Tuning a helical minibinder against bacterial 3-isopropylmalate dehydratase

A lone tryptophan sits in the binding site on this bacterial 3-isopropylmalate dehydratase, on a helix that also displays two arginines. Nearby lie a proline-rich loop and a helix lined with leucine and isoleucine.

Target sequence: MNEYHKLCVRTMSRIISTDDIIPGRYKHMYTDTDELAKHVFENIFPGLADTFAPGDVICSTDTFGIGSSREQAVSSLISAGIHTVIAPRFGRIFFRNAWNLGLVAIEIARLPITEGDQISIDLDSGELRGDFGLTRFAPPPNRMLEMVKQGGLLAMISRQLASQSSLNEGGTPQ

Starting binder, 67 residues: MKNKDEEYEKLVELLFIHIQNELAMWKYQSSNDDDDDDDDDEEDIEEFLRYFDRIYELFKKEFEKRQ

Backbone model:
Amino acid sequence: MNEYHKLCVRTMSRIISTDDIIPGRYKHMYTDTDELAKHVFENIFPGLADTFAPGDVICSTDTFGIGSSREQAVSSLISAGIHTVIAPRFGRIFFRNAWNLGLVAIEIARLPITEGDQISIDLDSGELRGDFGLTRFAPPPNRMLEMVKQGGLLAMISRQLASQSSLNEGGTPQ
Amino acid sequence: MKNKDEEYEKLVELLFIHIQNELAMWKYQSSNDDDDDDDDDEEDIEEFLRYFDRIYELFKKEFEKRQ
């Protein structure tokens, strides 16, 4: 389902680097994402990650995810409960890691929103709605939507391989 | 063997899916951002290759299960 409702806005108003998301000293904790989640934003917004709830969306007014190619910046956000980030721009590698790992990253130049506002997003139509009304963004291509729906690129491929193996072995009808 | 040809074609298809997804993401992420650095390009290539290897390993594991 590509519609998200009652997303609670968590605002940021500065450039956010991958080191700001997850400090480099935690890069060796890539298998313990629950522990990584405790350290999200710990240097620039101490205590913030503990307040994230399901359905929270990060809305930044500036570039998000600039810097090194650290997948933990994305996986730590997901483990902290963040599955959608909106910003005017994303670091190129963060953007690809986000979609590849199943985090929705949407570029929107400007939103008139405040911390705690509720929004809804329709990814198919490229529409974002809130008390301010409607803002449009470029709809992501269907292949990116399918990838996120499956939990990321590798999860999608694994399911495709498993499904085709079952069909090719001839055990189960289509 | 016919099964080997089909499995090779499936691997190639899966790798093309990865390439197509990367191109789609590149096009989708604002083409009007023209401050790209050469350093970002090198990291992009390394990241692209890392996923290529991961896809190949998934295929290899699935192929070995069928042996």
């Amino acid at each position: 389902m590509n519609e998200y409702h009652k997303l609670c806005v968590r605002t940021m108003s500065r450039i956010i680097s991958t080191d700001d998301i997850i400090p480099g000293r935690y890069k060796h904790m890539y298998t313990d994402t629950d522990e990584l989640a405790k350290h999200v934003f710990e240097n620039i917004f101490p205590g913030l990650a503990d307040t994230f709830a399901p359905g929270d969306v990060i809305c930044s007014t500036d570039t998000f995810g600039i810097g090194s190619s650290r997948e933990q910046a994305v996986s730590s956000l997901i483990s902290a409960g963040i599955h959608t980030v909106i910003a005017p721009r994303f670091g190129r590698i963060f953007f690809r890691n986000a979609w590849n790992l199943g985090l929705v990253a949407i570029e929107i130049a400007r939103l008139p929103i405040t911390e705690g506002d509720q929004i809804s997003i329709d990814l198919d139509s490229g529409e974002l709605r809130g008390d301010f009304g409607l803002t449009r963004f470029a709809p992501p291509p269907n292949r990116m939507l399918e990838m996120v729906k499956q939990g990321g690129l590798l999860a999608m491929i694994s399911r495709q391989l498993a499904s085709q193996s079952s069909l090719n072995e001839g055990g189960t009808p289509q | 063997m016919k099964n080997k040809d089909e499995e090779y074609e499936k691997l190639v298809e899966l790798l093309f899916i990865h390439i197509q997804n990367e191109l789609a993401m590149w096009k989708y992420q604002s083409s009007n951002d023209d401050d790209d650095d050469d350093d970002d390009d090198e990291e992009d290539i390394e990241e692209f290759l890392r996923y290529f290897d991961r896809i190949y390993e998934l295929f290899k594991k699935e192929f070995e299960k069928r042996q």

All structures and outcomes here were predicted by computer, and none was measured. The binder met the target with two helices and the loop between them. Each variant was compared with the parent, meaning the best design up to that point, and its mutations were kept only if it ranked better.

The first variant was E22F/R54V. On binder helix 1, E22 had formed a salt bridge with target R96 and a hydrogen bond to N100. On helix 2, R54 had paired with target E71 and rested against L154. The variant ranked worse and had no reliable pose. Losing two charge pairs was a plausible cause, though their effects could not be separated.

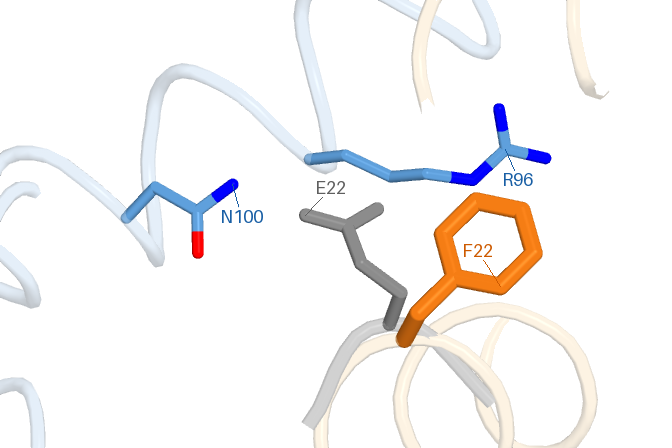
E22F beside target R96 and N100, with the old side chain gray, the new one orange and target residues blue. Dashes in these pictures mark polar contacts in a single prediction; the text follows the consensus of the predictions, so the two can differ.

E62L changed a helix 2 glutamate that lay against target L161 and hydrogen-bonded to S165. It ranked worse, and the binder could not be placed with confidence. Despite the neighboring target leucine, this position may favor a polar tip.

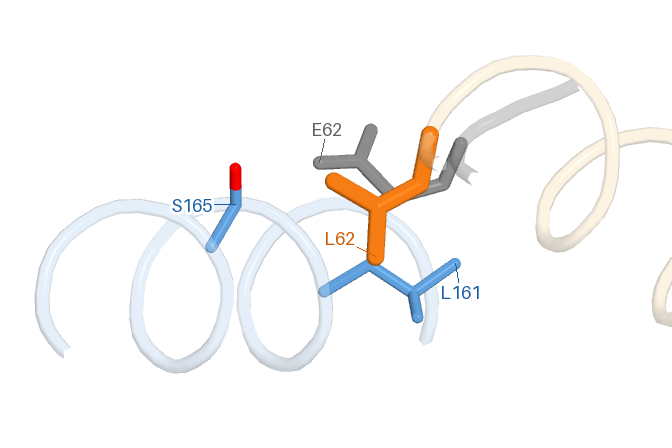
E62L with target L161 and S165.

E47Q neutralized a helix 2 glutamate that sat close to another negative charge, target E71. This ranked better and became the parent. Q47 hydrogen-bonded to target R96, N97 and the backbone of I93, and lay along R96, while binder L58 gained contact with target I157. The amide probably relieved repulsion while supplying a hydrogen-bond donor of nearly the same shape.

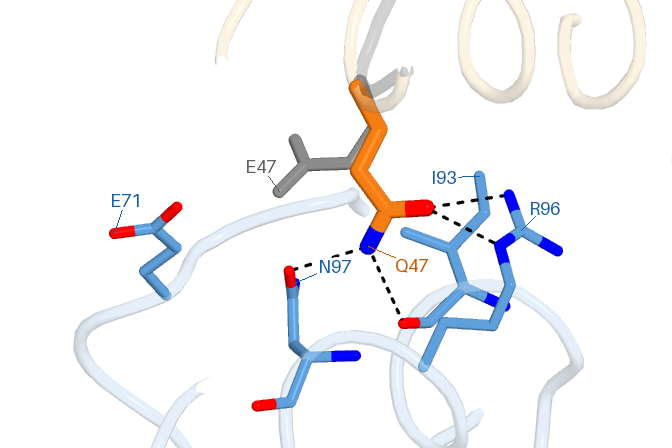
E47Q among target E71, I93, R96 and N97.

E13L/E43V replaced two glutamates: E13 on helix 1, which had no lasting target contact, and E43 on helix 2, which leaned on target I93. The pair ranked far worse, with no dependable pose to show which mutation was responsible.

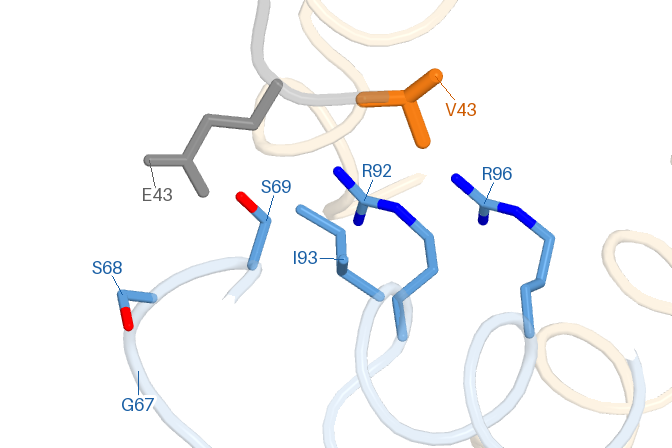
E43V, overlaid on the parent's pose, near target S69, R92, I93 and R96.

In E13Q/Q29N, a change at the noncontacting E13 accompanied shortening of loop residue Q29, which had hydrogen-bonded to the target F90 backbone and touched R92 and F95. The result ranked worse. Q13 made no steady contact, and N29 only grazed target R92 and R96. Binder E22 and Y28 also lost hydrogen bonds, and M25 lost contact with target W99. Asparagine may have been too short to reach the backbone, although it was not tested alone.

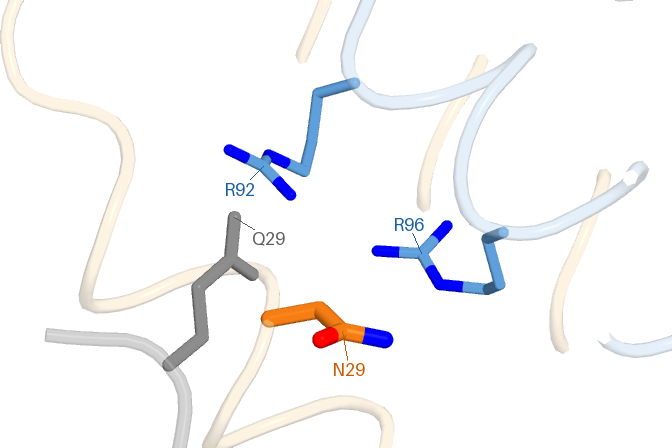
Q29N near target R92 and R96, with the parent overlaid on the new pose.

R66Y, at the end of helix 2, replaced an arginine resting on target S165. The ranking was essentially unchanged, so the parent stayed. The tyrosine found no steady partner, suggesting that the original contact contributed little.

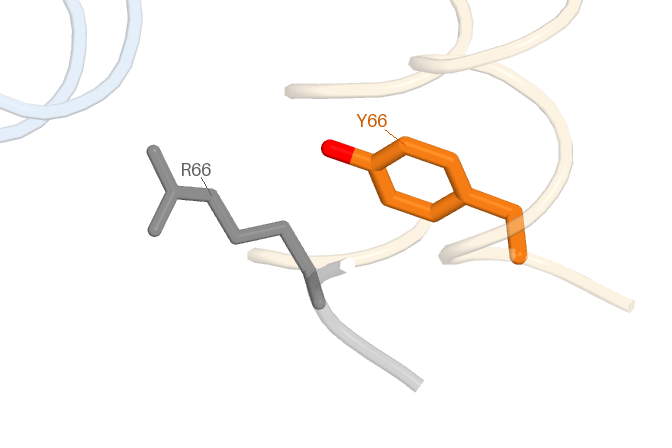
R66Y, with the parent overlaid on the new pose and no target residue close enough to draw.

Y28S removed a helix 1 ring nestled among target F95, A138, P139, P140, P141 and M144, along with its hydrogen bond to the A138 backbone. It ranked far worse. Serine made no lasting contact, binder M25 and Q47 lost interactions with target R96, and binder Q29 lost its backbone hydrogen bond, though Q47 gained one to target E71. The tyrosine appeared to anchor the wider interface by filling the proline-lined pocket.

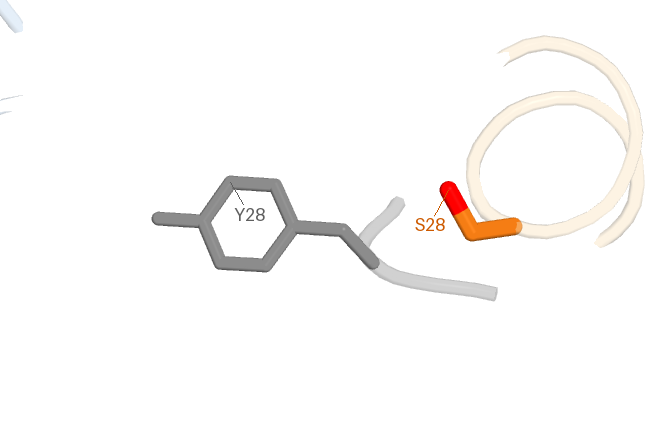
Y28S, with the parent overlaid on the new pose and no target residue within drawing range.

Next came I17Q, at a helix 1 isoleucine that only brushed target M156, I157 and Q160. It ranked better and was carried forward with E47Q. Glutamine had no steady target contact, so the contacts did not explain the gain. A polar residue may simply have suited a largely exposed position.

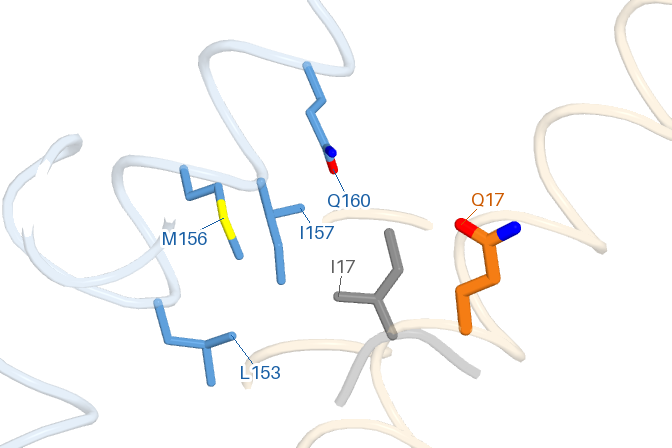
I17Q near target L153, M156, I157 and Q160.

D33Q altered a loop aspartate that had no stable target partner in this parent. The variant ranked worse. Q33 hydrogen-bonded to target E107 and the F90 backbone, while binder Q29 lost those same bonds and settled against target R92. The two glutamines seemed to compete, so the new bonds merely displaced existing ones.

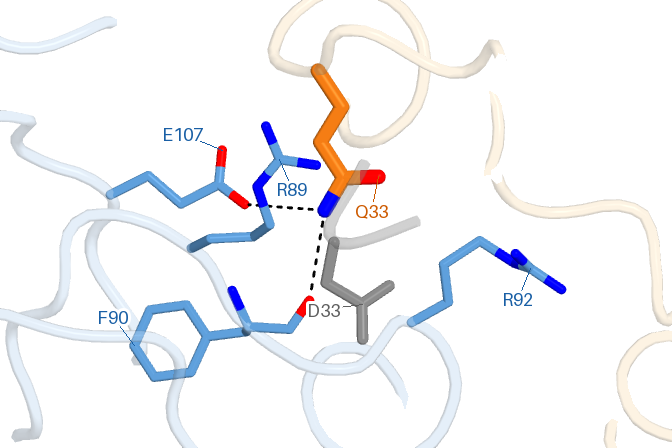
D33Q with target R89, F90, R92 and E107, the parent overlaid on the new pose.

L14Q/E62L changed L14 on helix 1, which lightly touched target Q160 and Q164, and E62, which lay against target L161. This ranked far worse and gave no trustworthy pose. E62L had already hurt an earlier parent by itself, so the share due to L14Q was uncertain.

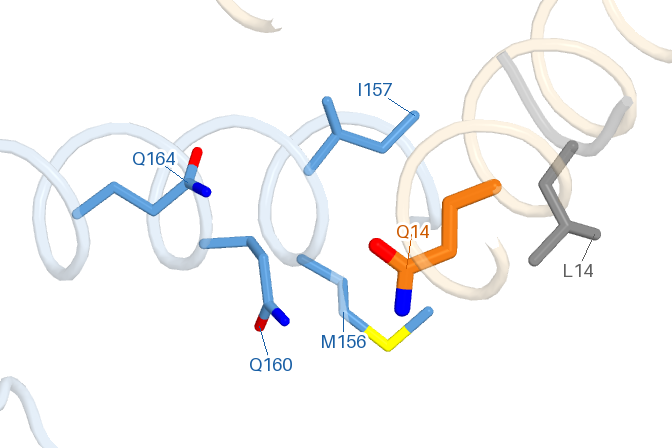
L14Q near target M156, I157, Q160 and Q164.

D33V/Y51F replaced the unpartnered loop aspartate and a helix 2 tyrosine that hydrogen-bonded to target E71 and N97 and touched N100. Together they ranked far worse. V33 met target R92, and F51 lay against target E71, N100 and L101. Contacts shifted elsewhere too: binder E43 and R50 gained hydrogen bonds to target S69, while binder E22, Y28 and Q29 each lost an interaction. That rearrangement may have been costly, but it could not be assigned to either mutation.

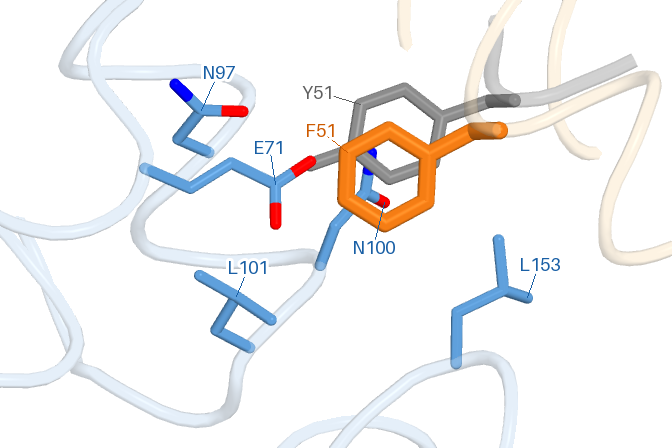
Y51F among target E71, N97, N100, L101 and L153.

M25K put a positive charge on helix 1 where methionine had fitted against target R96, W99 and M144. It ranked far worse, leaving the pose uncertain. Lysine is similarly long and flexible, but burying its charge beside an arginine was probably unfavorable.

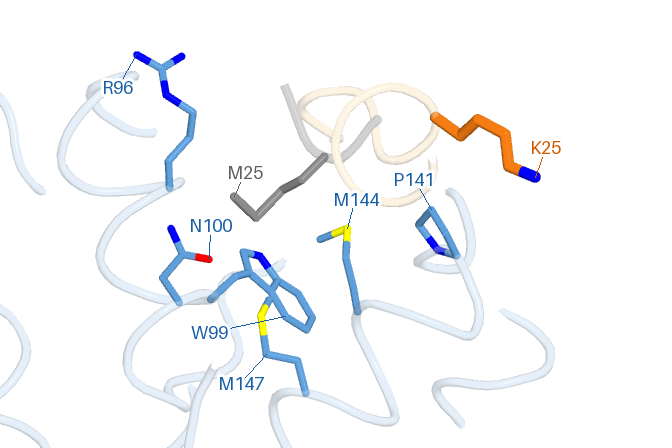
M25K, overlaid on the parent's pose, near target R96, W99, M144 and M147.

L58R exchanged a helix 2 leucine that sat against target L154 and I157. The variant ranked far worse and yielded no convincing complex. A long, charged side chain likely fitted poorly on that hydrophobic patch.

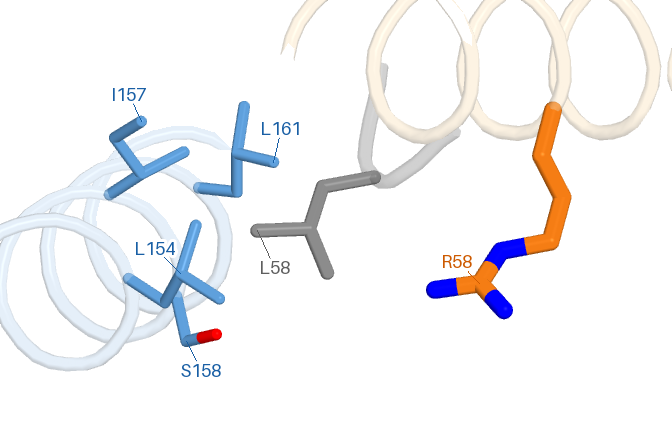
L58R, overlaid on the parent's pose, with target L154, I157, S158 and L161.

One helical turn away, I55R replaced an isoleucine touching target L153 and I157. It too ranked far worse, without a reliable pose. Binder positions 55 and 58 seemed to form one nonpolar strip facing the target helix.

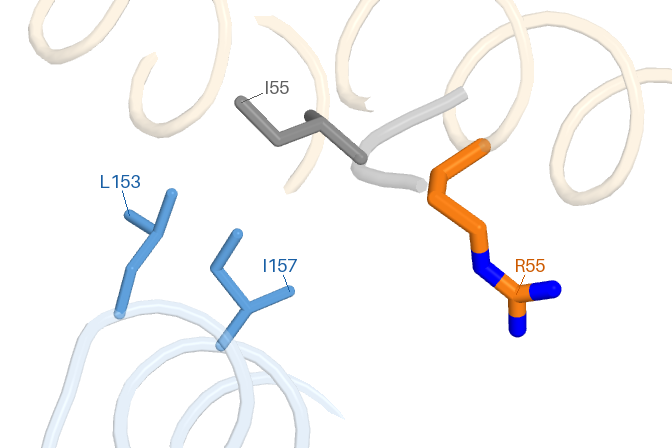
I55R, overlaid on the parent's pose, with target L153 and I157.

M25E introduced a negative charge at the methionine contacting target R96, W99 and M144. It ranked far worse, and the binder's placement was again unresolved. Glutamate could in principle have paired with the arginine, but the failure of both charges suggested a need for nonpolar packing.

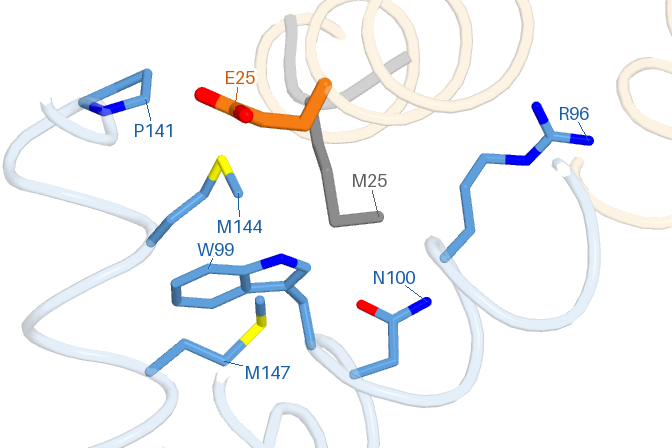
M25E, overlaid on the parent's pose, near target R96, W99, M144 and M147.

Y51F/F59L made two changes on helix 2. Y51 had hydrogen-bonded to target E71 and N97 and touched N100, while F59 had rested on target I157 and L161. The pair ranked better, and both joined the parent. F51 contacted target E71, N100, L101 and L153, whereas L59 only skimmed L161. Helix 1 adjusted as well: binder K10, L14 and Q20 gained contacts with target L161, I157 and R143, respectively, as binder H18 and N21 lost some. The phenyl ring may have suited the nearby leucines, and the smaller residue at 59 may have let helix 1 resettle. Neither was tested alone, and Y51F had also appeared in a far worse variant, so the credit belonged to the pair.

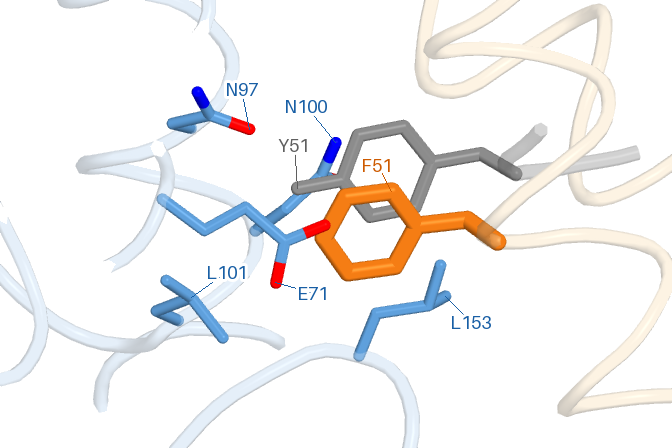
Y51F beside target E71, N97, N100, L101 and L153.

E13L, now on its own, changed the helix 1 glutamate that had no steady target contact. It ranked far worse, with no credible pose. Interface contacts did not explain this, though an exposed leucine might have disturbed the binder's predicted fold or docking. E13L could therefore have been enough to sink E13L/E43V.

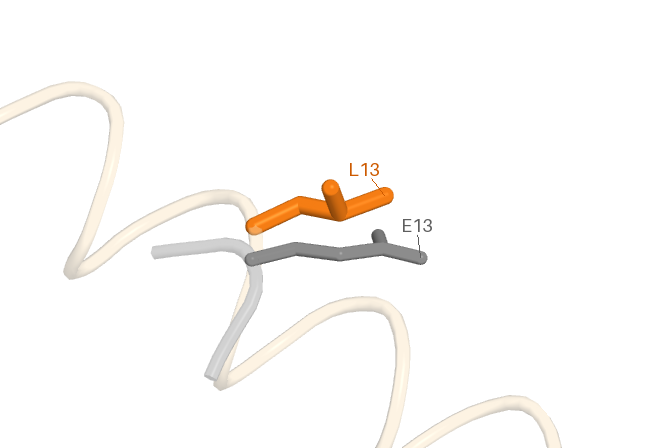
E13L, with no target residue near enough to draw.

R54E reversed the charge of the arginine that paired with target E71 and touched L154. It ranked worse. E54 kept the L154 contact but lost the salt bridge. Binder Q47 gave up hydrogen bonds to target I93 and R96 and gained one to E71, and binder D44 lost its backbone bond to target R96. Repulsion from E71 probably shifted helix 2.

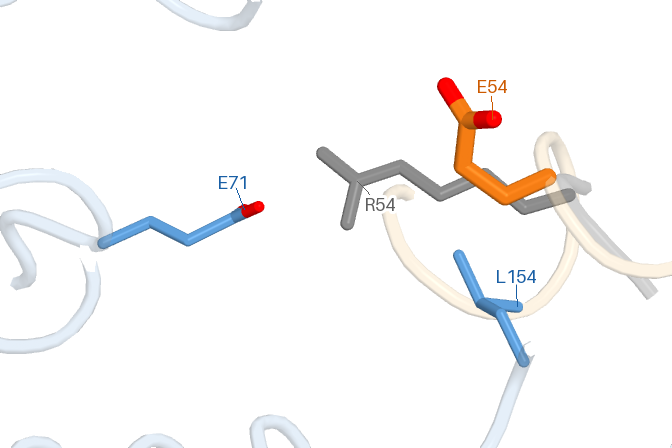
R54E with target E71 and L154.

The best design overall carried I17Q/E47Q/Y51F/F59L. It ranked far better than the start, and its interface was predicted with confidence.

Final sequence: MKNKDEEYEKLVELLFQHIQNELAMWKYQSSNDDDDDDDDDEEDIEQFLRFFDRIYELLKKEFEKRQ

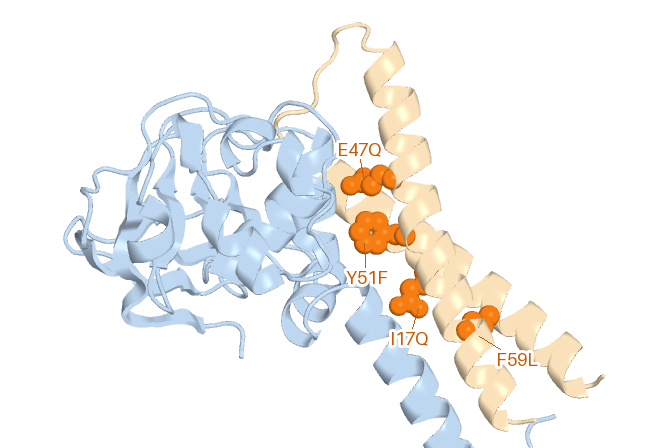
The final complex, with the target pale blue, the binder pale orange and the side chains that differ from the start as orange spheres.

Taken together, the predictions favored a tyrosine at binder position 28 against the target's proline-rich loop, a nonpolar residue such as methionine at 25 beside target W99, and aliphatic residues at 55 and 58 against target L153, L154 and I157. Around these, the best design matched charges, with binder E22 and D44 facing target R96 and binder R54 facing target E71. It used glutamine at 29 and 47 to reach the target backbone. The predictions also preferred glutamine at 17, and phenylalanine at 51 together with leucine at 59. They disfavored charges in the nonpolar patches, acids near target E71, a small residue at 28, a competing glutamine at 33, and leucine in place of the glutamates at 13 and 62.